Researcher: How does a small helical binder grip a surface where aromatic rings and methionines lie among charged and polar groups? The target is an SH3 domain-containing protein from Prolixibacteraceae: MNMRFFAVMMMGVVLMTSCVKKKKEAVQPLDTSAGSEMVHAVAVKKALQANAYTYLLVSEGDQDYWIAVDKMEPEVGGTYFFADAMEMKEFKSNDLDTIFASVFFVQKLSTTKDASTMSMKNPHGTAPGRQSVDQDESISVAPAEGGITIASLFENKADYSGKDVIVSGKVVKVNNGIMGRNWVHIQDGTNADGSYDLTLTTDAEVAVGDVVTMQGTVALDKDFGAGYFYDVIVESATVK

The starting minibinder has 66 residues: QSRPDMYEELIEALEEAMKLGKYSMEDFLAYLKKIGKGSIFFRYAKNPDLFREFRKAFEAIKAKAQ

This is the structural model for those sequences.
């Protein structure tokens, strides 16, 4: 039927109000775990306008899927880029009165290929084994007496599990936590196959740029949820 | 930032959103972005188990607010 697109969409009209049900079954998952730093280049096939969001049916290679972006006027057939997305399954849009089997919420959609700025807020928080990419090549901190390098800790992590270690490094990031703990990232200039940044928890107040020596207990494969997974973390550290 | 702190912050934001009549997840996400808390939710909800628990809490709080 030449009206298949309209009458099947209208049977169809059931499809117009429930078009999304049919598309729910056709949408394939976006793989964010294997290439979380990878830029996705997508072509817009269809757009649905809601109050706060624009929902785009996009194609990437031979896969079609829905993304949700901030309200915009897309060019159908246009190419757009994003690097970071969060899948929501069985997502109801009240504005569209529609349930998406899967939709990927995209924080930043760009018309340019330069994705290095697209997910600056969360560059390392989403996938196991993805490296923190910002090693400061100018850092060189020797271990204190009785201490080990960050690279040695990662290389021999099984030997250190549950044990106290002494590590020295320059503080490159601090997140002061509400539970009376500070989350401190240090680097010493050593690198074990991409492992160069050590996270510690501490009650000590330290600042970015400080060179510190800290002693704490090694924990492996620690999952704090929300994408915060630590292959190696040094907990309850104190300044020496 | 610890997981309990992010969850508590999101629940507080959700309760405020419900007071403003934001009863859908769609409206809540828009509210979070407007108040500068979209990034916290984005990081939190990438863990599917944590997101599932948040969705349960969302529906419970929504039912009480309506």
């Amino acid at each position: 039927m030449n009206m298949r697109f309209f009458a099947v969409m209208m049977m169809g009209v059931v499809l117009m109000t429930s078009c999304v049900k049919k598309k729910k079954e056709a949408v394939q998952p976006l793989d964010t775990s294997a290439g979380s730093e990878m830029v996705h280049a997508v072509a817009v096939k269809k757009a649905l306008q809601a109050n706060a969001y624009t929902y785009l049916l996009v194609s990437e290679g031979d896969q079609d899927y829905w993304i949700a972006v901030d309200k915009m006027e897309p060019e159908v057939g246009g190419t757009y880029f994003f690097a970071d997305a969060m899948e929501m399954k069985e997502f109801k849009s009240n504005d569209l009165d529609t349930i998406f089997a899967s939709v990927f919420f995209v924080q930043k959609l760009s018309t340019t290929k330069d994705a290095s700025t697209m997910s600056m807020k969360n560059p390392h928080g989403t996938a196991p084994g993805r490296q923190s990419v910002d090693q400061d090549e100018s850092i060189s901190v020797a271990p204190a007496e009785g201490g080990i390098t960050i690279a040695s800790l990662f290389e021999n992590k099984a030997d250190y599990s549950g044990k106290d270690v002494i590590v020295s490094g320059k503080v490159v990031k601090v997140n002061n936590g509400i539970m009376g703990r500070n989350w401190v990232h240090i680097q010493d200039g050593t690198n074990a196959d991409g492992s160069y940044d050590l996270t510690l928890t501490t009650d000590a107040e330290v600042a970015v740029g400080d060179v510190v020596t800290m002693q704490g207990t090694v924990a492996l494969d620690k999952d704090f949820g929300a994408g915060y997974f630590y292959d190696v973390i040094v907990e309850s550290a104190t300044v020496k | 930032q610890s997981r309990p702190d992010m969850y508590e912050e999101l629940i507080e934001a959700l309760e405020e959103a419900m007071k403003l009549g934001k009863y859908s997840m769609e409206d809540f996400l828009a509210y979070l972005k407007k108040i500068g808390k979209g990034s916290i939710f984005f990081r939190y909800a990438k863990n599917p188990d944590l997101f599932r628990e948040f969705r349960k809490a969302f529906e419970a709080i929504k039912a009480k607010a309506q």

Modeller: It has to cover the oily surfaces without stranding polar groups away from water. All the structures and binding effects here are computed, and none is measured.

Researcher: Binder Leu29, in helix 2, rests on target Met88, Phe91 and Phe105, while Tyr44, in helix 3, grazes target Ala226. Do L29M and Y44F make the binder less effective?

Modeller: No, far more effective by prediction, and this variant becomes the current lead. The pose shifts, Met29 keeps target Phe91 and Phe105, Phe44 has no lasting contact, and binder Ala30 loses its backbone hydrogen bond to target Tyr53. These contacts don't explain the gain.

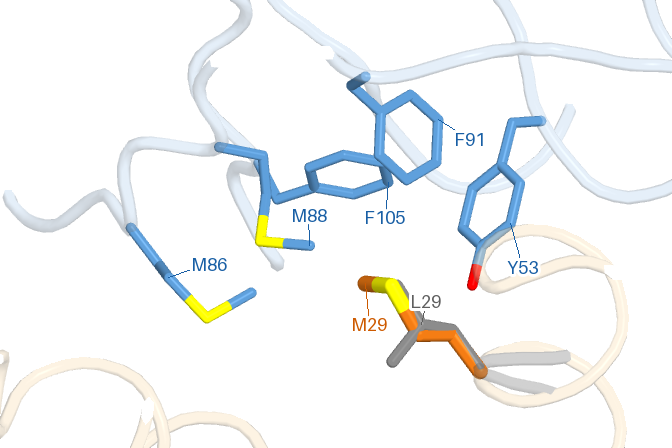
L29M near target Met88, Phe91 and Phe105, with the old binder overlaid on the new pose, the old side chain gray, the new orange and the target blue. The close-ups each come from a single predicted structure, whose polar contacts are dashed; only those that persist from model to model count as bonds in the text.

Researcher: Binder Gly36 is a loop residue without steady contact, and Phe42, in helix 3, lies against target Asp84, Ala85, Met86 and Gln107. Can the G36T and F42M variant out-bind the current lead?

Modeller: No, it is predicted to fall far short. The binder sits differently, with Met42 reaching only target Asp84. Losing the ring may be responsible, but so may stiffening the loop.

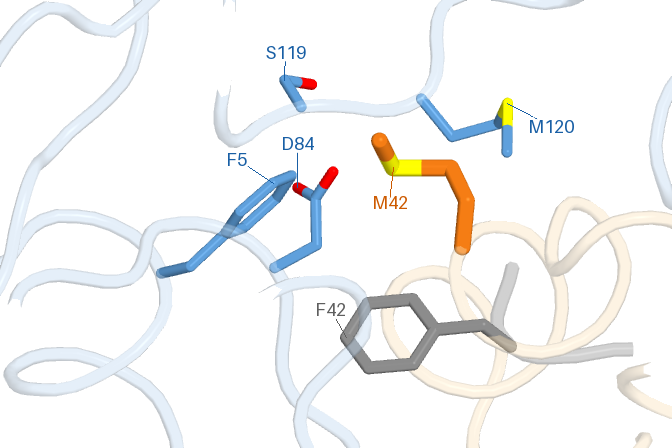
F42M near target Asp84, Ser119 and Met120, with the old binder overlaid on the new pose.

Researcher: In binder helix 2, Met25 touches target Met88 and Phe91, and Lys33 forms a salt bridge with target Asp70. Imagine M25L with K33L. How would affinity compare?

Modeller: Predicted affinity is far lower. No reliable pose emerges, so the missing positive charge is only a suspect.

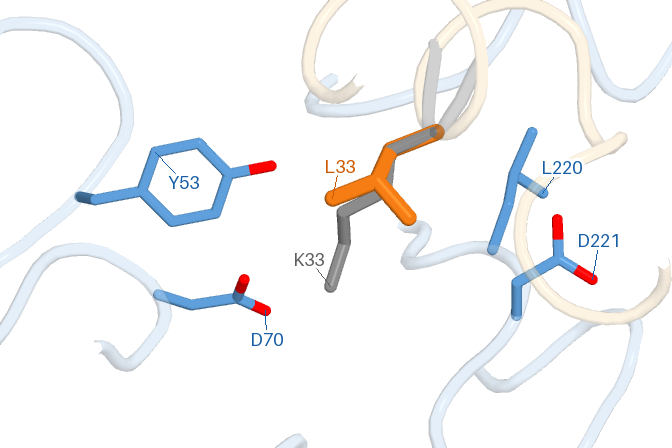
K33L overlaid on the earlier pose, near target Tyr53 and Asp70.

Researcher: Does K33L alone, removing that partner for target Asp70, weaken binding?

Modeller: Yes, greatly, in the prediction, again without a dependable pose. This mutation suffices for a large loss, probably because leucine cannot pair with a carboxylate. The effect of M25L remains unknown.

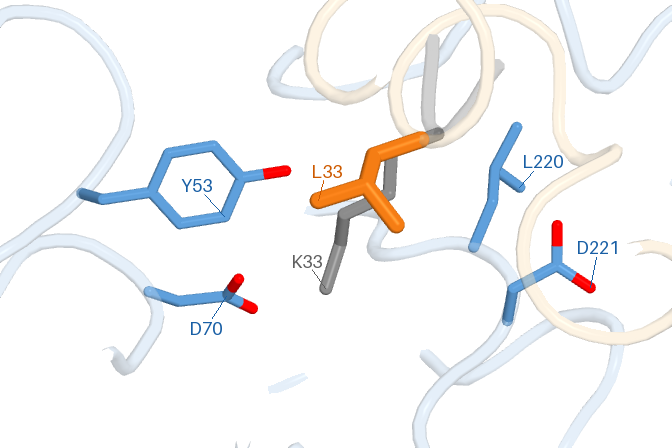
K33L alone, overlaid on the earlier pose beside target Tyr53 and Asp70.

Researcher: F42N replaces the binder ring lying across target Asp84, Ala85, Met86 and Gln107. Can it beat the current lead?

Modeller: No, its computed binding is far weaker, and its placement is uncertain. A small polar amide probably cannot replace the ring's broad surface.

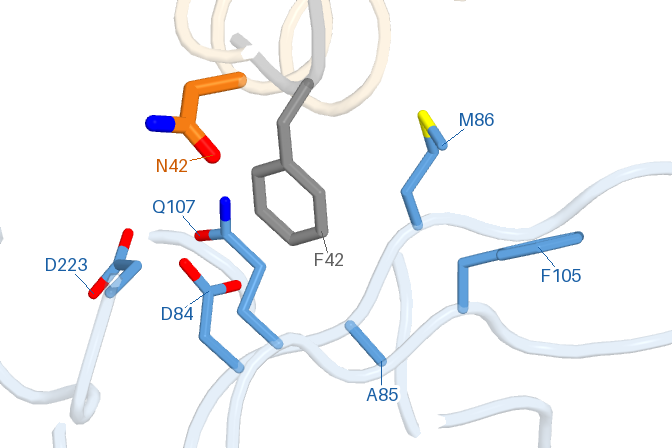
F42N overlaid on the earlier pose, near target Asp84, Met86 and Gln107.

Researcher: Binder Leu32, in helix 2, makes no consistent target contact. How would affinity compare with only L32I?

Modeller: Expected affinity is roughly unchanged, so the current lead stays. The pose shifts, but Ile32 also has no regular partner, which may be why a similar side chain is tolerated.

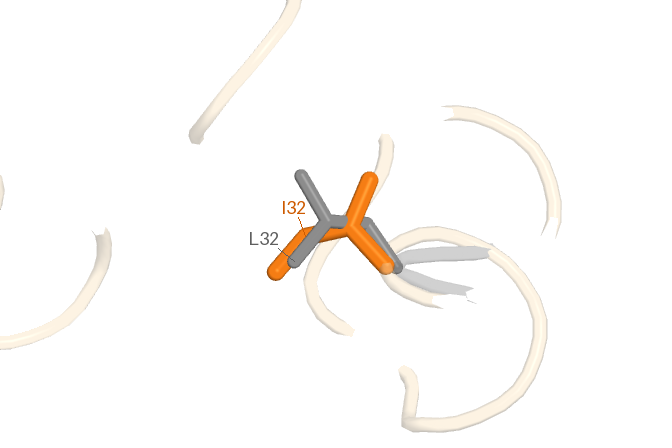
L32I with the old binder overlaid on the new pose and no target residue close enough to draw.

Researcher: Does K33E, reversing the binder charge paired with target Asp70, make binding less effective?

Modeller: Yes, far less effective as modelled, with no trustworthy pose. Glutamate may repel the aspartate, though the leucine result suggests that losing the salt bridge is enough.

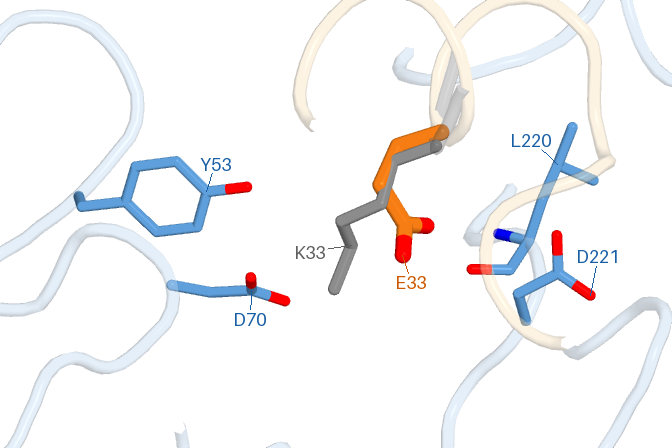
K33E overlaid on the earlier pose, near target Tyr53 and Asp70.

Researcher: Binder Arg3, in helix 1, has no stable contact in the current lead. Can R3P bind more tightly?

Modeller: Yes, it is predicted to, and it becomes the current lead. In a shifted pose, Pro3 meets target Tyr228 and binder Pro4 meets target Trp183. Binder Asp5 gains a salt bridge to target Lys173 and a hydrogen bond to target Asn175. Proline may shape the start of the helix so that its neighbors engage.

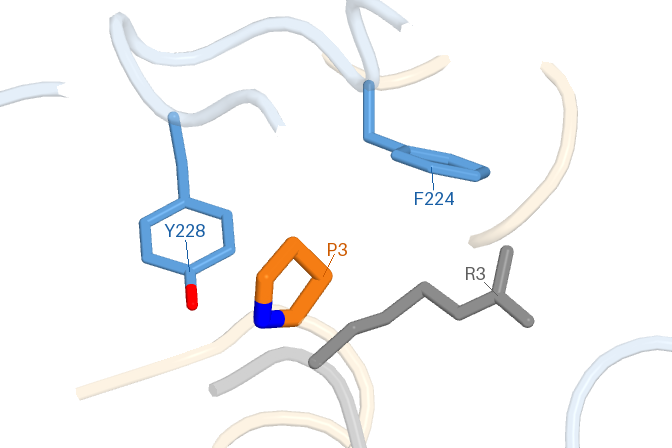
R3P near target Phe224 and Tyr228, with the old binder overlaid on the new pose.

Researcher: Imagine F42D, where the binder ring covers target Asp84, Ala85, Met86 and Gln107. What happens to affinity?

Modeller: Computed affinity is far lower. Asp42 only brushes target Met86 and Gln107, binder Lys33 leaves target Tyr53, and binder Ser39 loses its hydrogen bond to target Gln107. Aspartate is probably too small and polar for this patch.

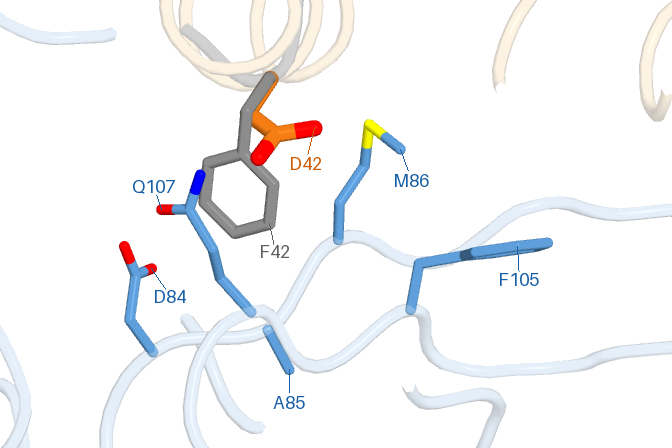
F42D near target Asp84, Met86 and Gln107.

Researcher: Binder Asp5, in helix 1, pairs with target Lys173 and Asn175, and Phe42 covers that same patch. Do D5E and F42Q impair binding?

Modeller: Yes, a large loss is predicted. Glu5 keeps the salt bridge but not the hydrogen bond, and Gln42 retains only target Met86. Binder Glu8 also loses target Asn175. The missing ring is a plausible cause, although neither mutation is isolated.

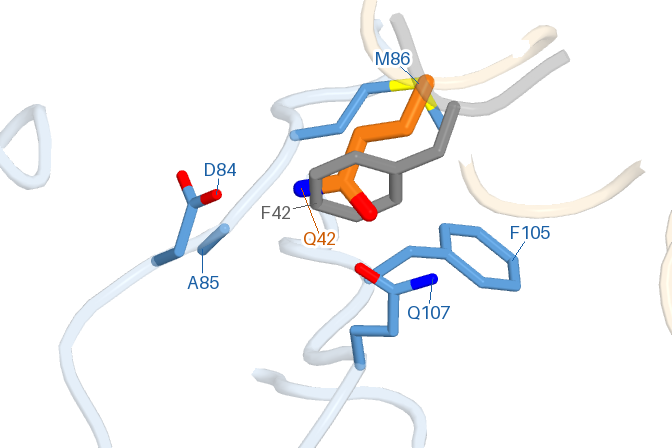
F42Q near target Ala85, Met86 and Gln107.

Researcher: Binder Pro4, in helix 1, touches target Asn175, Ile178 and Trp183, Met25 touches target Phe91, and Phe42 covers the target's Met86 patch. Can P4F, M25S and F42S together out-bind the current lead?

Modeller: No, they fall far short in the prediction, and no pose is convincing. Both serines remove nonpolar surface, which may matter, but the blame cannot be divided.

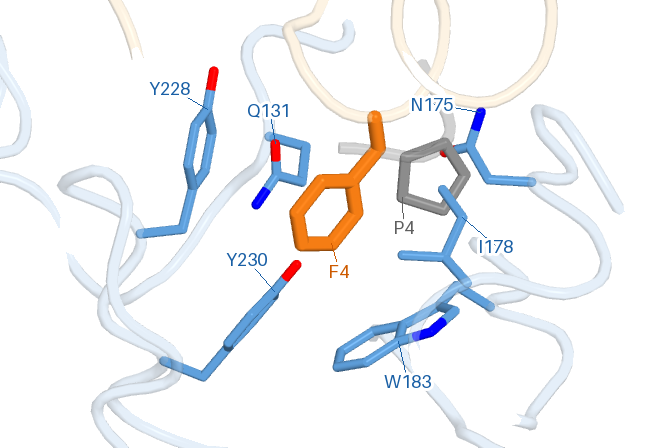
P4F near target Asn175, Ile178 and Trp183.

Researcher: In binder helix 3, Ser39 hydrogen-bonds to target Gln107, which Phe42 also touches. How would a version with S39T and F42Y compare?

Modeller: Predicted affinity is comparable, and the current lead stays. Tyr42 keeps the ring's contacts and adds hydrogen bonds to the backbone of target Asp84, Ala85 and Met86, while Thr39 merely skims target Gln107 and Met120. An aromatic ring seems to preserve the fit, though the mutations could offset each other.

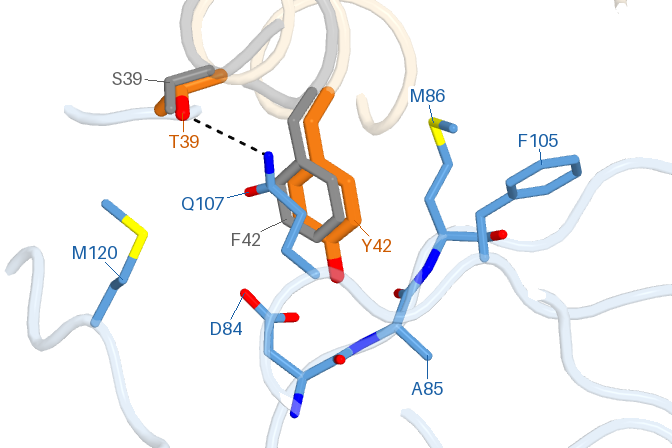
F42Y and S39T near target Asp84, Met86, Gln107 and Met120.

Researcher: Binder Ser24, in a loop, grazes target Asn94, and Ser39 has that bond to target Gln107. Do S24L and S39L make the binder less effective?

Modeller: Yes, far less effective by prediction. Leu24 meets target Lys92 and Asn94, and Leu39 meets target Met120, but the hydrogen bond goes. Binder Glu26 and Lys33 lose their packing against target Asp95 and Tyr53, respectively. The added bulk may unsettle helix 2.

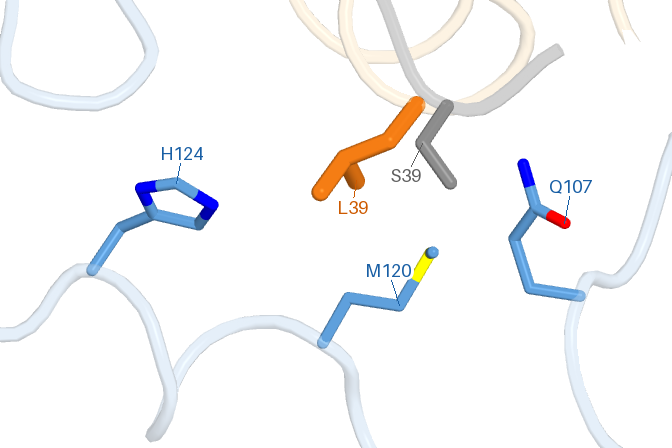
S39L near target Gln107, Met120 and His124.

Researcher: Binder Phe44 has no lasting contact. In helix 4, Phe51 touches target Met88, and Arg55 hydrogen-bonds to the backbone of target Lys89. Can F44L, F51K and R55L together beat the current lead?

Modeller: Yes, modelled binding improves, and all three carry forward. Lys51 hydrogen-bonds to the backbone of target Glu87, Leu55 brushes target Met88, and Leu44 has no steady partner. The new bond may help, but no mutation earns individual credit, and some contacts disappear, including that between binder Ser39 and target Gln107.

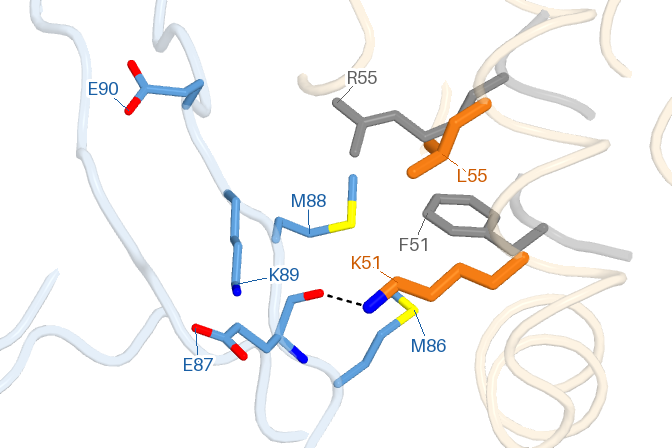
F51K and R55L near target Glu87, Met88 and Lys89.

Researcher: Binder Glu8, in helix 1, hydrogen-bonds to target Asn175 and touches target Ile178. Phe42 now covers target Ala85, Met86 and Gln107, and Leu55 grazes target Met88. Imagine E8T, F42I and L55Y. How would affinity compare?

Modeller: Expected affinity is far lower. Thr8 keeps only the hydrogen bond, Ile42 loses target Ala85, and Tyr55 settles against target Met88. Branched isoleucine may substitute poorly for a flat ring, though the other mutations could contribute.

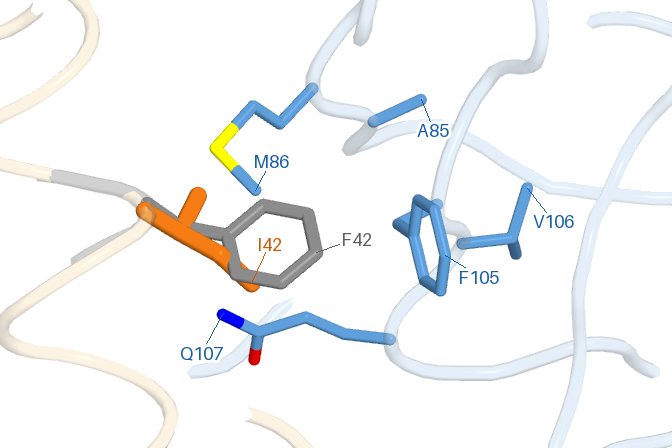
F42I near target Ala85, Met86 and Gln107.

Researcher: Binder Phe41, in helix 3, touches target Met86, and loop residue Asn47 hydrogen-bonds to the backbone of target Phe224. Do F41S and N47F weaken binding?

Modeller: Yes, predicted binding is far weaker. Ser41 still reaches target Met86, and Phe47 lies against target Phe224 without the bond. Binder Glu53 also loses its bond to the backbone of target Met179. Lost hydrogen bonds or reduced nonpolar bulk at position 41 could each matter.

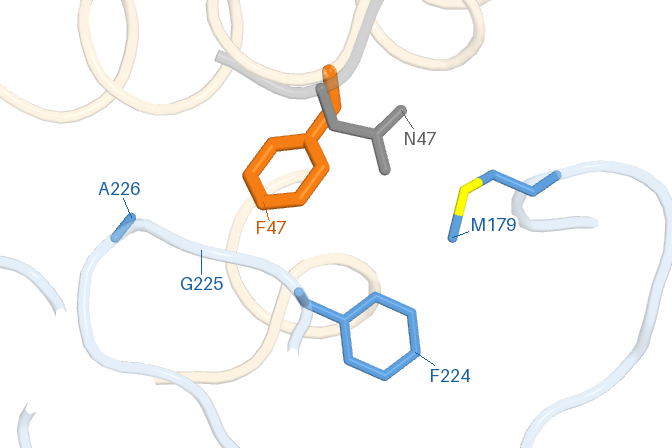
N47F near target Met179, Phe224 and Ala226.

Researcher: Binder Phe41 touches target Met86, Lys46 in helix 3 forms a salt bridge with target Asp84, and Lys51 bonds to the backbone of target Glu87. Can F41I, K46A and K51V out-bind the current lead?

Modeller: No, computed binding falls far short. Ile41 and Val51 touch target Met86, and Ala46 touches target Ala226. These nonpolar contacts probably fail to replace the lysines' polar ones, although losing the ring may also count.

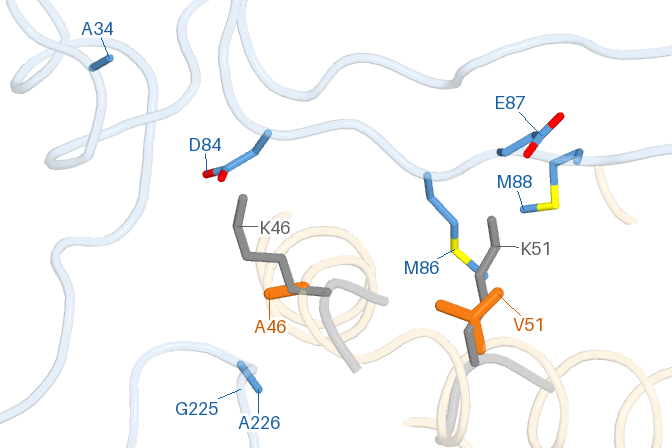
K46A and K51V near target Asp84, Met86, Glu87 and Ala226.

Researcher: Which design comes out best overall?

Modeller: The one carrying R3P, L29M, Y44L, F51K and R55L relative to the start. It is predicted to bind far better than the start, with a confidently modelled interface: QSPPDMYEELIEALEEAMKLGKYSMEDFMAYLKKIGKGSIFFRLAKNPDLKREFLKAFEAIKAKAQ

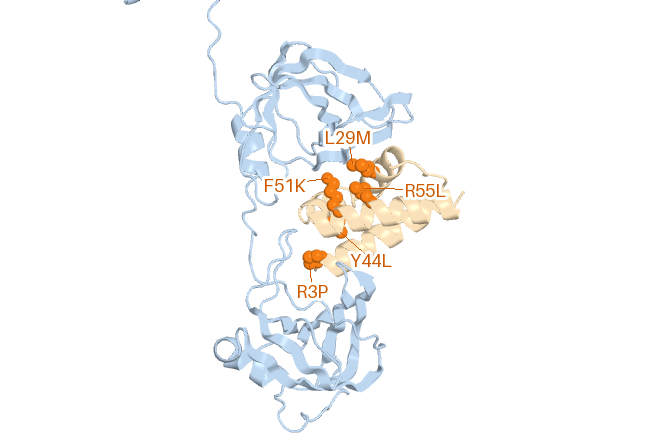
The whole final complex, with the target pale blue, the binder pale orange and side chains that differ from the start as orange spheres.

Researcher: What does this target want from a binder?

Modeller: The predictions most clearly favor a positive side chain at binder position 33, facing target Asp70, and an aromatic ring at 42, over target Ala85, Met86 and Gln107. Phenylalanine suits that spot, and tyrosine appears tolerated. They also favor proline at 3 against target Tyr228, with binder Pro4 and Asp5 engaging target Trp183 and Lys173.

Combined mutations give less certain support to binder Met29 and Phe41 on the nonpolar surface around target Met86, Lys46 opposite target Asp84, and Asn47 and Lys51 bonding to the target backbone. Binder Glu26 hydrogen-bonds to target Tyr55 and Ser93, but no variant tests it.

The predictions argue against a nonpolar or acidic residue at 33 and a nonaromatic one at 42. They also suggest caution in trading polar contacts for oily bulk, since a variant can gain contacts and still be predicted to bind far worse.